# Mutating an antibody Fv against an HPr family phosphocarrier protein

The target is an HPr family phosphocarrier protein from Marinococcus: MREVIVNIDSKQTISELSNLLQPFKAEVYLRKASEGNVQEINLKSFLGLVSTRLENGERVYLLAEGEDKEKALDAVEEYLS

The starting antibody Fv, numbered sequentially along each chain, is: VH: QVQLQQSGADLVRPGASVKLSCTASGFIYTDLIMHWVKQRPEQGLEWIGRIDIESGYTKYAPKFQDKATLTADTSSNTAYLQLSSLTSEDTAVYYCGRSGNIESWGQGTTLTVSS VL: DIVMTQSQKLMSTSVGDRVSITCKASQIVDPWLAWYQQKPGQSPKPLIYLASKRFTGVPDRFTGSGSGTDFTLTINNVQSDDLADYFCLQNYELTNTFGAGTKLELK

Folding the sequences together gives this model.
Amino acid sequence: MREVIVNIDSKQTISELSNLLQPFKAEVYLRKASEGNVQEINLKSFLGLVSTRLENGERVYLLAEGEDKEKALDAVEEYLS
Amino acid sequence: QVQLQQSGADLVRPGASVKLSCTASGFIYTDLIMHWVKQRPEQGLEWIGRIDIESGYTKYAPKFQDKATLTADTSSNTAYLQLSSLTSEDTAVYYCGRSGNIESWGQGTTLTVSS
Amino acid sequence: DIVMTQSQKLMSTSVGDRVSITCKASQIVDPWLAWYQQKPGQSPKPLIYLASKRFTGVPDRFTGSGSGTDFTLTINNVQSDDLADYFCLQNYELTNTFGAGTKLELK
């Protein structure tokens, strides 16, 4: 699991994350602490992504499953950093 | 608030299969993970697995890999737990729970496997 | 698999006491440790997430602490309503694991 402080350009879109991840076989999930709970979304899911607002400075956590999970996590971490 | 409603108690014979259901109401699209948990009489909690209701992606505990099958119907916000080749060891209460921390729990479904 | 060990199977206490229930993971899982309370005939109730944060509606007398592999649920000023089973859960990875539980009873 990886911890990331969100730092994305205002012109980067959440849909680009879903496209970025399509070549990978791994499933990649993002967890975000909210008041009183934790949200968990599949980063390949466009609907999940548009329903979740990521803001710069937020702490998020990434986890993945699949044979290429480390490369998938590297790509997402680089995009969000 | 999300509420989880599980299917009613079931009594089945050894060797049969059963399909239990868990329906979410008040569901938000960002919380599409459903967990299943087994509790045998007067025993602890055992995590069975989880399903991403939208994608259908599943993860199982090794103990349940050949016993349980998780499926979902996105249009009805319903998750299913199918248990196969039932034995007395499968007599338990089965809970569904949602989200990354299992913060909402269903009321439980009692399954009794008896001759 | 990540093994969660609750070495205290049964703990006896008195109303007004401070009680600490421990949970040990077979590997580093922090902060992805949760605590649940279960009374007979009821579904588990969430208490703590992210090792130390209370779920909505949980009284302040329940506190979670610890890091790495060692975690503690502390109940201050124990009340009769707190007599229940307590389970830890790791969700560090997609495969979750419960501890075997700790039963809290009156002396």
């Amino acid at each position: 699991m990886r911890e990331v402080i969100v730092n994305i350009d205002s012109k980067q879109t959440i849909s680009e994350l879903s496209n970025l991840l399509q070549p990978f076989k791994a499933e990649v999930y993002l967890r975000k602490a909210s008041e009183g709970n934790v949200q968990e979304i599949n980063l390949k899911s466009f609907l999940g992504l548009v329903s979740t607002r990521l803001e710069n400075g937020e702490r998020v956590y990434l986890l993945a499953e699949g044979e290429d999970k480390e490369k998938a996590l590297d790509a997402v971490e680089e995009y969000l950093s | 608030q999300v509420q989880l409603q599980q299917s009613g108690a079931d009594l089945v014979r050894p060797g049969a299969s059963v399909k239990l259901s868990c329906t979410a109401s008040g569901f938000i699209y960002t919380d599409l993970i459903m967990h299943w948990v087994k509790q045998r009489p007067e025993q602890g909690l055992e995590w069975i697995g989880r399903i991403d209701i939208e994608s259908g992606y599943t993860k199982y505990a090794p103990k349940f890999q050949d016993k349980a099958t998780l499926t979902a119907d996105t249009s009805s916000n319903t998750a299913y737990l199918q248990l196969s080749s039932l034995t007395s060891e499968d007599t338990a209460v089965y809970y569904c729970g949602r989200s990354g921390n299992i913060e909402s729990w269903g009321q439980g479904t009692t399954l009794t496997v008896s001759s | 698999d990540i093994v969660m060990t609750q070495s205290q199977k049964l703990m006896s206490t008195s109303v007004g006491d401070r009680v600490s229930i421990t949970c040990k993971a077979s590997q580093i899982v922090d902060p992805w440790l949760a605590w649940y309370q279960q009374k007979p005939g009821q579904s588990p109730k969430p208490l703590i997430y992210l090792a130390s944060k209370r779920f909505t509606g949980v009284p302040d007398r329940f506190t979670g602490s610890g890091s790495g592999t060692d975690f503690t649920l502390t109940i201050n000023n124990v009340q009769s309503d707190d007599l229940a089973d307590y389970f830890c859960l790791q969700n560090y990875e997609l495969t979750n694991t419960f501890g075997a539980g700790t039963k809290l009873e009156l002396k």

Every structure and binding outcome here comes from computation, not from experiment.

1. The first variant changes heavy-chain K to Y at position 59, light-chain Y to R at 49 and light-chain Y to F at 92. K59 forms a salt bridge with target E65, Y49 lies against target G36, N37 and V38, and Y92 touches target M1. Is this an improvement on the starting design? No, it is a predicted step backward. Y59 meets E65 without a complementary charge, R49 keeps only a hydrogen bond to the G36 backbone, and F92 hardly reaches M1. The lost charge pair and thinner packing may both contribute.

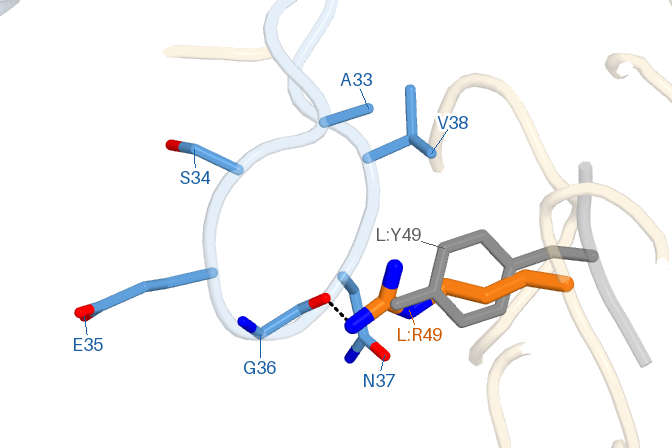
Light-chain Y to R at position 49 near target G36, N37 and V38, with the old side chain gray, the new one orange and target residues blue. Only one of the repeated predictions is pictured each time, with dashes for its possible hydrogen bonds; only those that persist from model to model count as bonds in the text.

2. Heavy-chain Y29 grazes target S51, heavy-chain G100 grazes target V38 and E40, and light-chain L50 rests on V38. Does affinity gain from heavy-chain Y to W at position 29 and G to A at 100, plus light-chain L to V at 50? No, predicted affinity is unchanged. A100 settles against E40, but W29 finds no stable partner and the shorter V50 nearly loses V38. Small gains and losses may cancel.

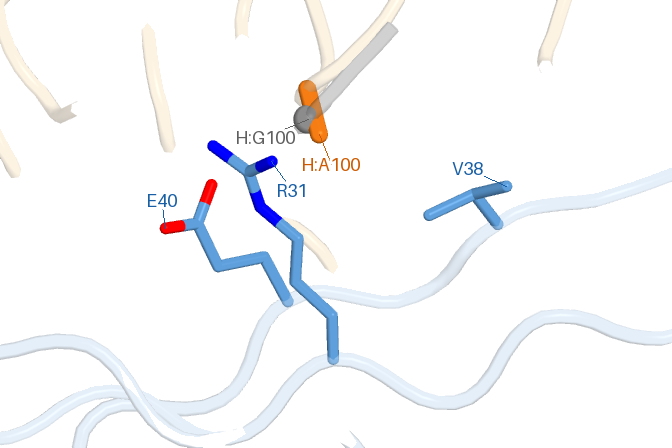
Heavy-chain G to A at position 100, with target R31, V38 and E40.

3. Heavy-chain T30 hydrogen-bonds to target Q39 and touches S51, heavy-chain D52 bonds to target Y29 and N42, and the light-chain N91 backbone bonds to target R31. Would binding be better or worse after heavy-chain T to Q at position 30 and D to E at 52, plus light-chain N to G at 91? Neither, it is expected to be similar. All those hydrogen bonds survive, which probably explains the tie. Even glycine can supply a bond made through the backbone.

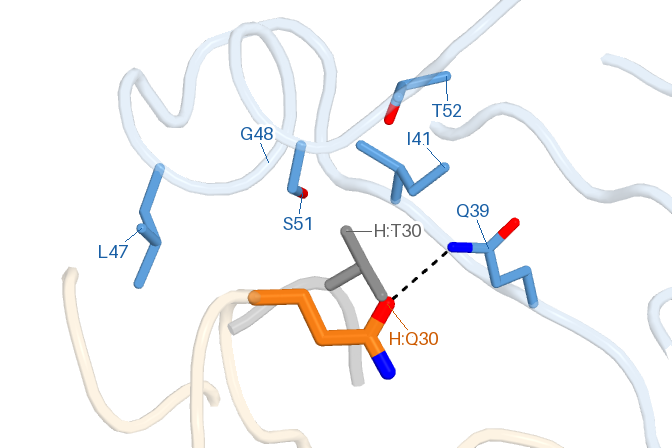
Heavy-chain T to Q at position 30, with target Q39, I41 and S51.

4. This variant changes heavy-chain G to L at position 100, beside target V38 and E40, and light-chain Y to G at 49, removing the ring that covers target G36 through V38. Would that compromise the hold? Unlikely, as the modelled hold stays about the same. G49 loses contact, while L100 fits against target R31, V38 and E40. The leucine's added packing may offset the missing tyrosine.

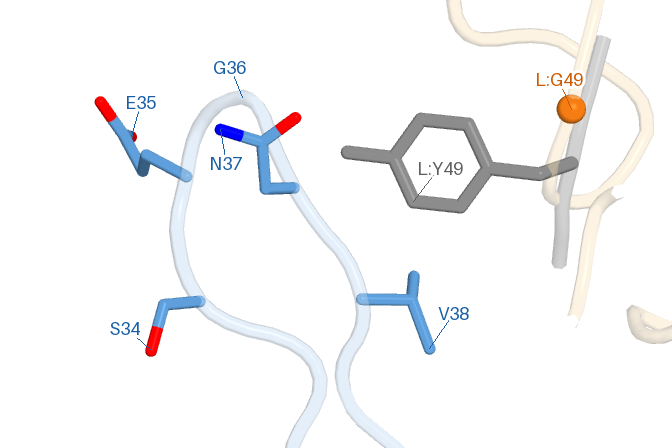
Light-chain Y to G at position 49, with target G36, N37 and V38.

5. Heavy-chain T30 contacts target Q39 and S51, heavy-chain E103 leans on target N37, and light-chain N91 bonds to target R31. Does binding rise with heavy-chain T to V at position 30 and E to D at 103, plus light-chain N to Y at 91? It doesn't; predicted binding is flat, and the starting design remains the current lead. V30 trades the Q39 hydrogen bond for contact with target I41, D103 hydrogen-bonds to N37, and Y91 keeps the backbone bond. The exchange seems roughly even.

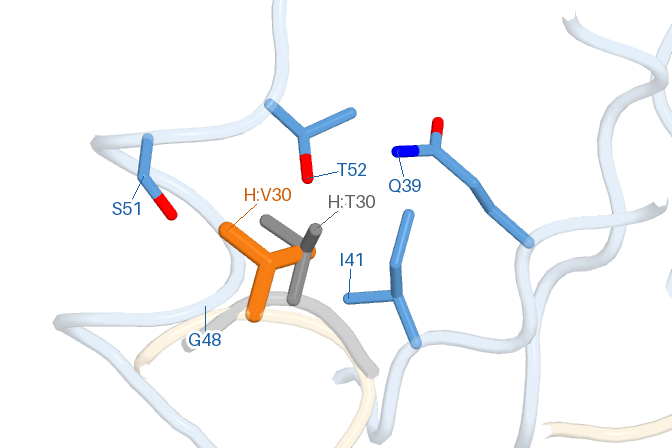
Heavy-chain T to V at position 30, with target Q39, I41 and S51.

6. Next come heavy-chain E to S at position 103 and light-chain L to F at 94. E103 touches target N37, and L94 sits on target Y29, L63 and E65. Is this version the better binder? Yes, it is predicted to be, and it becomes the current lead. F94 keeps the leucine's partners and adds target A64, while S103 only brushes N37. Heavy-chain D31 also picks up target Q39 and the E40 backbone. The larger ring plausibly covers its patch better, though neither mutation is tested alone.

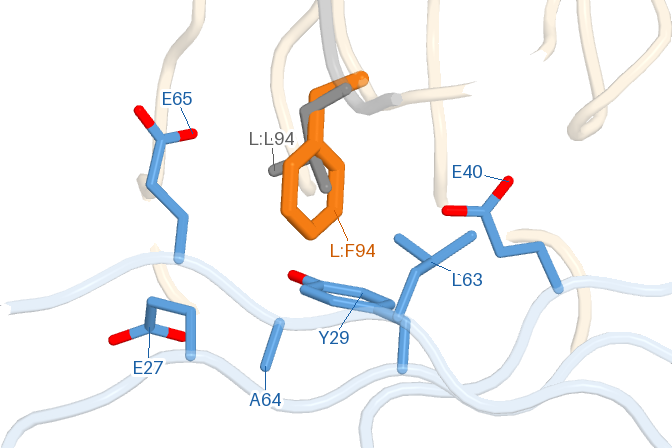
Light-chain L to F at position 94, with target Y29, L63, A64 and E65.

7. In the current lead, heavy-chain S99 skims target V38, light-chain Y49 hydrogen-bonds to the target backbone at G36 and N37, and light-chain F94 covers target Y29 and L63 through E65. Is a variant with heavy-chain S to L at position 99, plus light-chain Y to D at 49 and F to I at 94, an improvement? No, it is a large predicted step backward. Neither L99 nor D49 holds a contact, and I94 misses A64. Weakening two separate patches at once may explain the size of the drop.

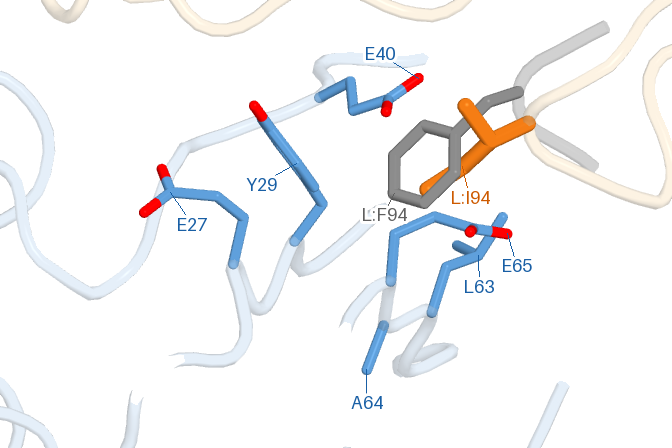
Light-chain F to I at position 94, with target Y29, L63, A64 and E65.

8. Heavy-chain D52 hydrogen-bonds to target Y29 and N42, heavy-chain G100 lies near target V38 and E40, and the light-chain E93 backbone bonds to target R31. Do heavy-chain D to I at position 52 and G to F at 100, plus light-chain E to D at 93, bring a gain in affinity? No, they reduce computed affinity. F100 presses against R31, V38 and E40, and D93 keeps its bond, but I52 loses contact, as does heavy-chain D31. An isoleucine side chain cannot hydrogen-bond, a likely cost given that glutamate kept the bonds at 52 and was tolerated.

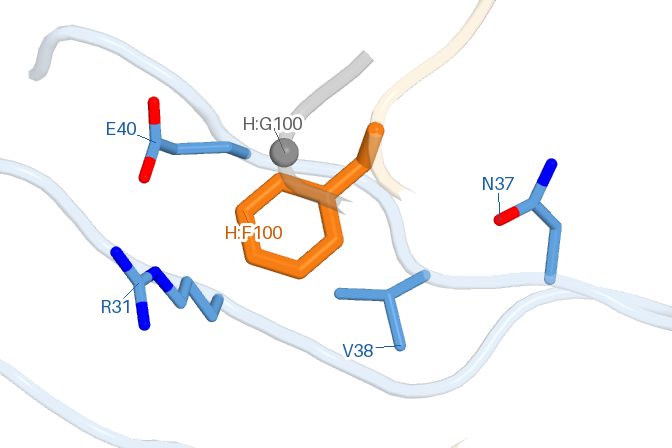
Heavy-chain G to F at position 100, with target R31, V38 and E40.

9. Light-chain T56 only brushes target G36, while light-chain F94 lies on target Y29, L63, A64 and E65. Would the antibody bind better or worse after T to Y at position 56 and F to M at 94? Neither, according to the prediction. Y56 stays peripheral, and M94 reaches all the ring's partners, including A64. That suggests reach matters more here than aromaticity.

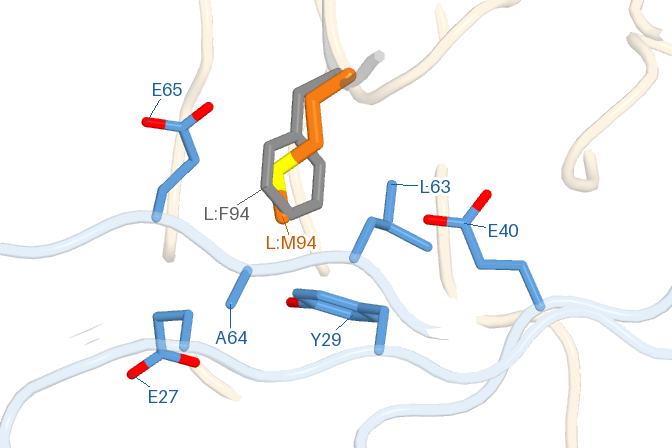
Light-chain F to M at position 94, with target Y29, L63, A64 and E65.

10. This variant combines heavy-chain T to V at position 30 and Y to F at 57 with light-chain N to F at 91. T30 touches target S51 and T52, Y57 rests on target E27 and Y29 and hydrogen-bonds to E65, and N91 bonds to target R31. Would these mutations compromise the hold? Unlikely; the predicted hold tightens, making this the current lead. V30 retains S51, F57 lies against E65 instead of bonding to it, and F91 adds target V38. Heavy-chain N101 also gains a bond to the V38 backbone. Better nonpolar packing may be responsible, but no single mutation can take the credit.

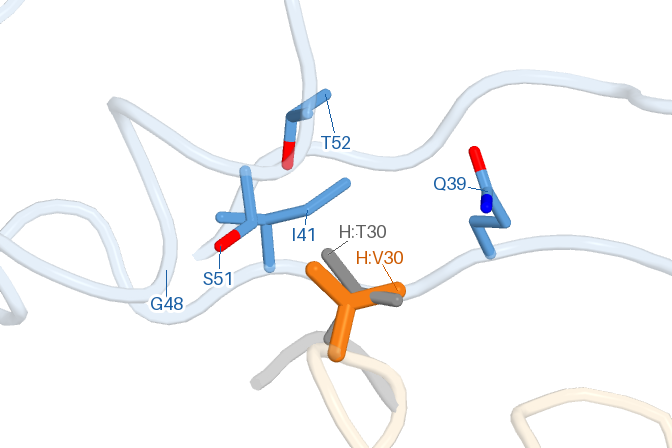
Heavy-chain T to V at position 30, with target G48, S51 and T52.

11. Heavy-chain S55 skims target E27, Y29 and N42, heavy-chain F57 spans target E27, Y29 and E65, and light-chain Y49 bonds to the target backbone at S34 and G36. Do heavy-chain S to P at position 55 and F to V at 57, plus light-chain Y to F at 49, raise binding? They don't; they lower it in the prediction. P55 makes only glancing contact, V57 reaches just E27, and F49 touches target G36 and N37 without hydrogen bonds. The lost ring at 57 and lost hydroxyl at 49 are both plausible causes.

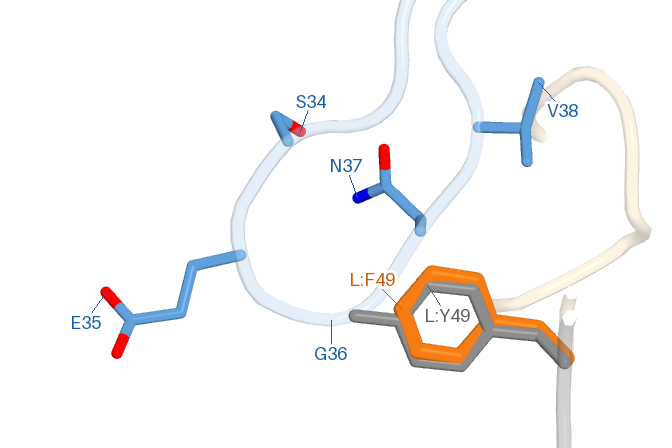
Light-chain Y to F at position 49, with target S34, G36 and N37.

12. Heavy-chain S103 sits loosely beside target G36 and N37, as light-chain Y92 does beside target M1 and R31. Is the version with S to T at position 103 and Y to P at 92 a better binder than the current lead? No, they are predicted to be on par. T103 nestles against N37, while P92 remains marginal. Both positions probably contribute little.

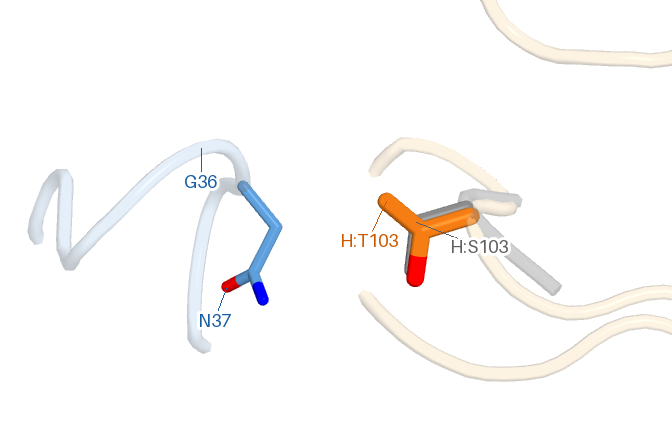
Heavy-chain S to T at position 103, with target G36 and N37.

13. Here the mutations are heavy-chain F to R at position 57 and G to K at 100, plus light-chain W to L at 32. F57 covers target E27, Y29 and E65, G100 bonds backbone to backbone with target V38, and W32 lies against target M1, R31 and Y61. Is this an improvement on the current lead? No, it is predicted to be far worse. R57 forms a salt bridge with E27 but gives up Y29 and E65, K100 brings a positive charge close to R31, and L32 loses R31. Charge repulsion probably compounds the loss of aromatic packing.

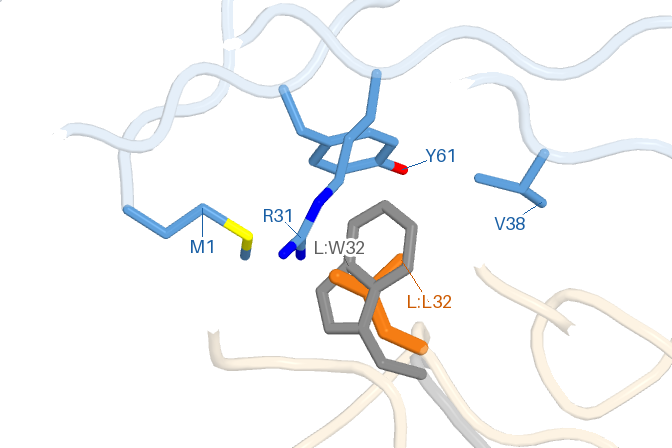
Light-chain W to L at position 32, with target M1, R31 and Y61.

14. Heavy-chain V30 touches target S51, heavy-chain N101 contacts target N37 and bonds to the V38 backbone, and light-chain K53 grazes target A33. Does affinity gain from heavy-chain V to T at position 30 and N to T at 101, plus light-chain K to T at 53? No, computed affinity is unchanged. T30 shifts to target G48, T101 hydrogen-bonds to N37 while still touching V38, and T53 has no lasting contact. One hydrogen bond seems to replace another, and valine at 30 looks dispensable.

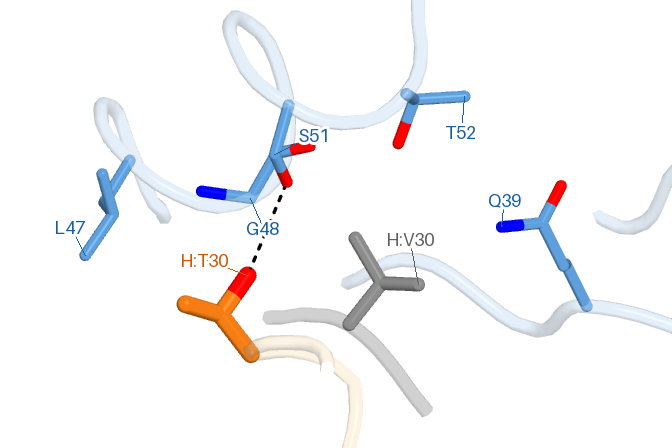
Heavy-chain V to T at position 30, with target G48, S51 and T52.

15. Heavy-chain D31 touches target Q39 and bonds to the E40 backbone, heavy-chain G100 bonds to target V38, and light-chain F91 contacts target R31 and V38. Would binding be better or worse after heavy-chain D to N at position 31 and G to S at 100, plus light-chain F to Y at 91? Neither, it is expected to be similar. N31 and S100 make only faint contacts, and Y91 keeps just its backbone bond to R31. The contacts do not explain why these losses cost so little.

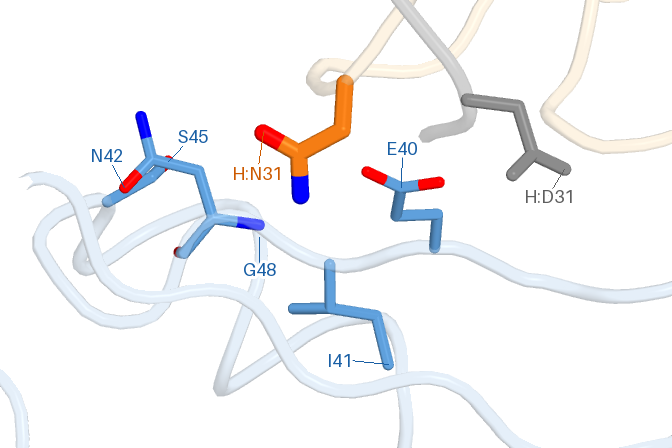
Heavy-chain D to N at position 31, with the old binder overlaid on the new pose beside target E40, I41 and N42.

The best design overall is variant 10, predicted to bind better than the start. It carries heavy-chain V30, F57 and S103 and light-chain F91 and F94: VH: QVQLQQSGADLVRPGASVKLSCTASGFIYVDLIMHWVKQRPEQGLEWIGRIDIESGFTKYAPKFQDKATLTADTSSNTAYLQLSSLTSEDTAVYYCGRSGNISSWGQGTTLTVSS VL: DIVMTQSQKLMSTSVGDRVSITCKASQIVDPWLAWYQQKPGQSPKPLIYLASKRFTGVPDRFTGSGSGTDFTLTINNVQSDDLADYFCLQFYEFTNTFGAGTKLELK

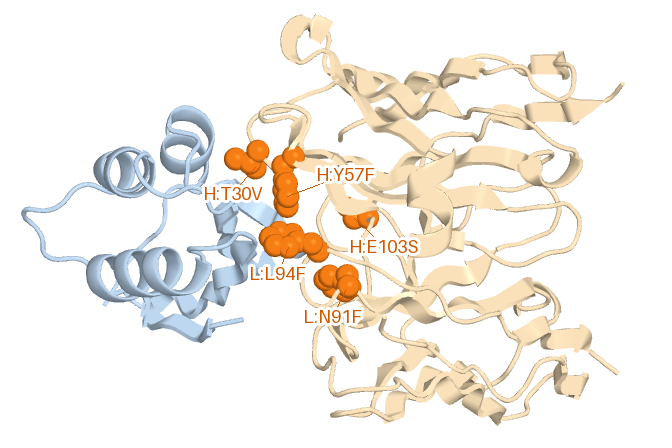
The whole final complex, with the target pale blue, the binder pale orange and side chains that differ from the start as orange spheres.

The predictions favor broad nonpolar side chains over target Y29 and its neighbors: an aromatic ring at heavy-chain 57, and phenylalanine or methionine at light-chain 94, reaching target A64. They also favor keeping light-chain W32 against target M1, R31 and Y61. Light-chain Y49 suits the target loop around G36, although a variant pairing glycine there with heavy-chain L100 holds level.

The favored polar contacts come from an acidic residue at heavy-chain 52, bonding to target Y29 and N42, and from heavy-chain K59, pairing with target E65. Heavy-chain R50 pairs with target E40 but is never varied. Heavy-chain 30 and 103 and light-chain 91 accept several kinds of side chain.

Because the mutations come in groups, the cautions are inferences too. The predictions argue against a nonpolar residue at heavy-chain 52, a charge at light-chain 49, an added positive charge beside target R31, and removing the rings at heavy-chain 57 and light-chain 32.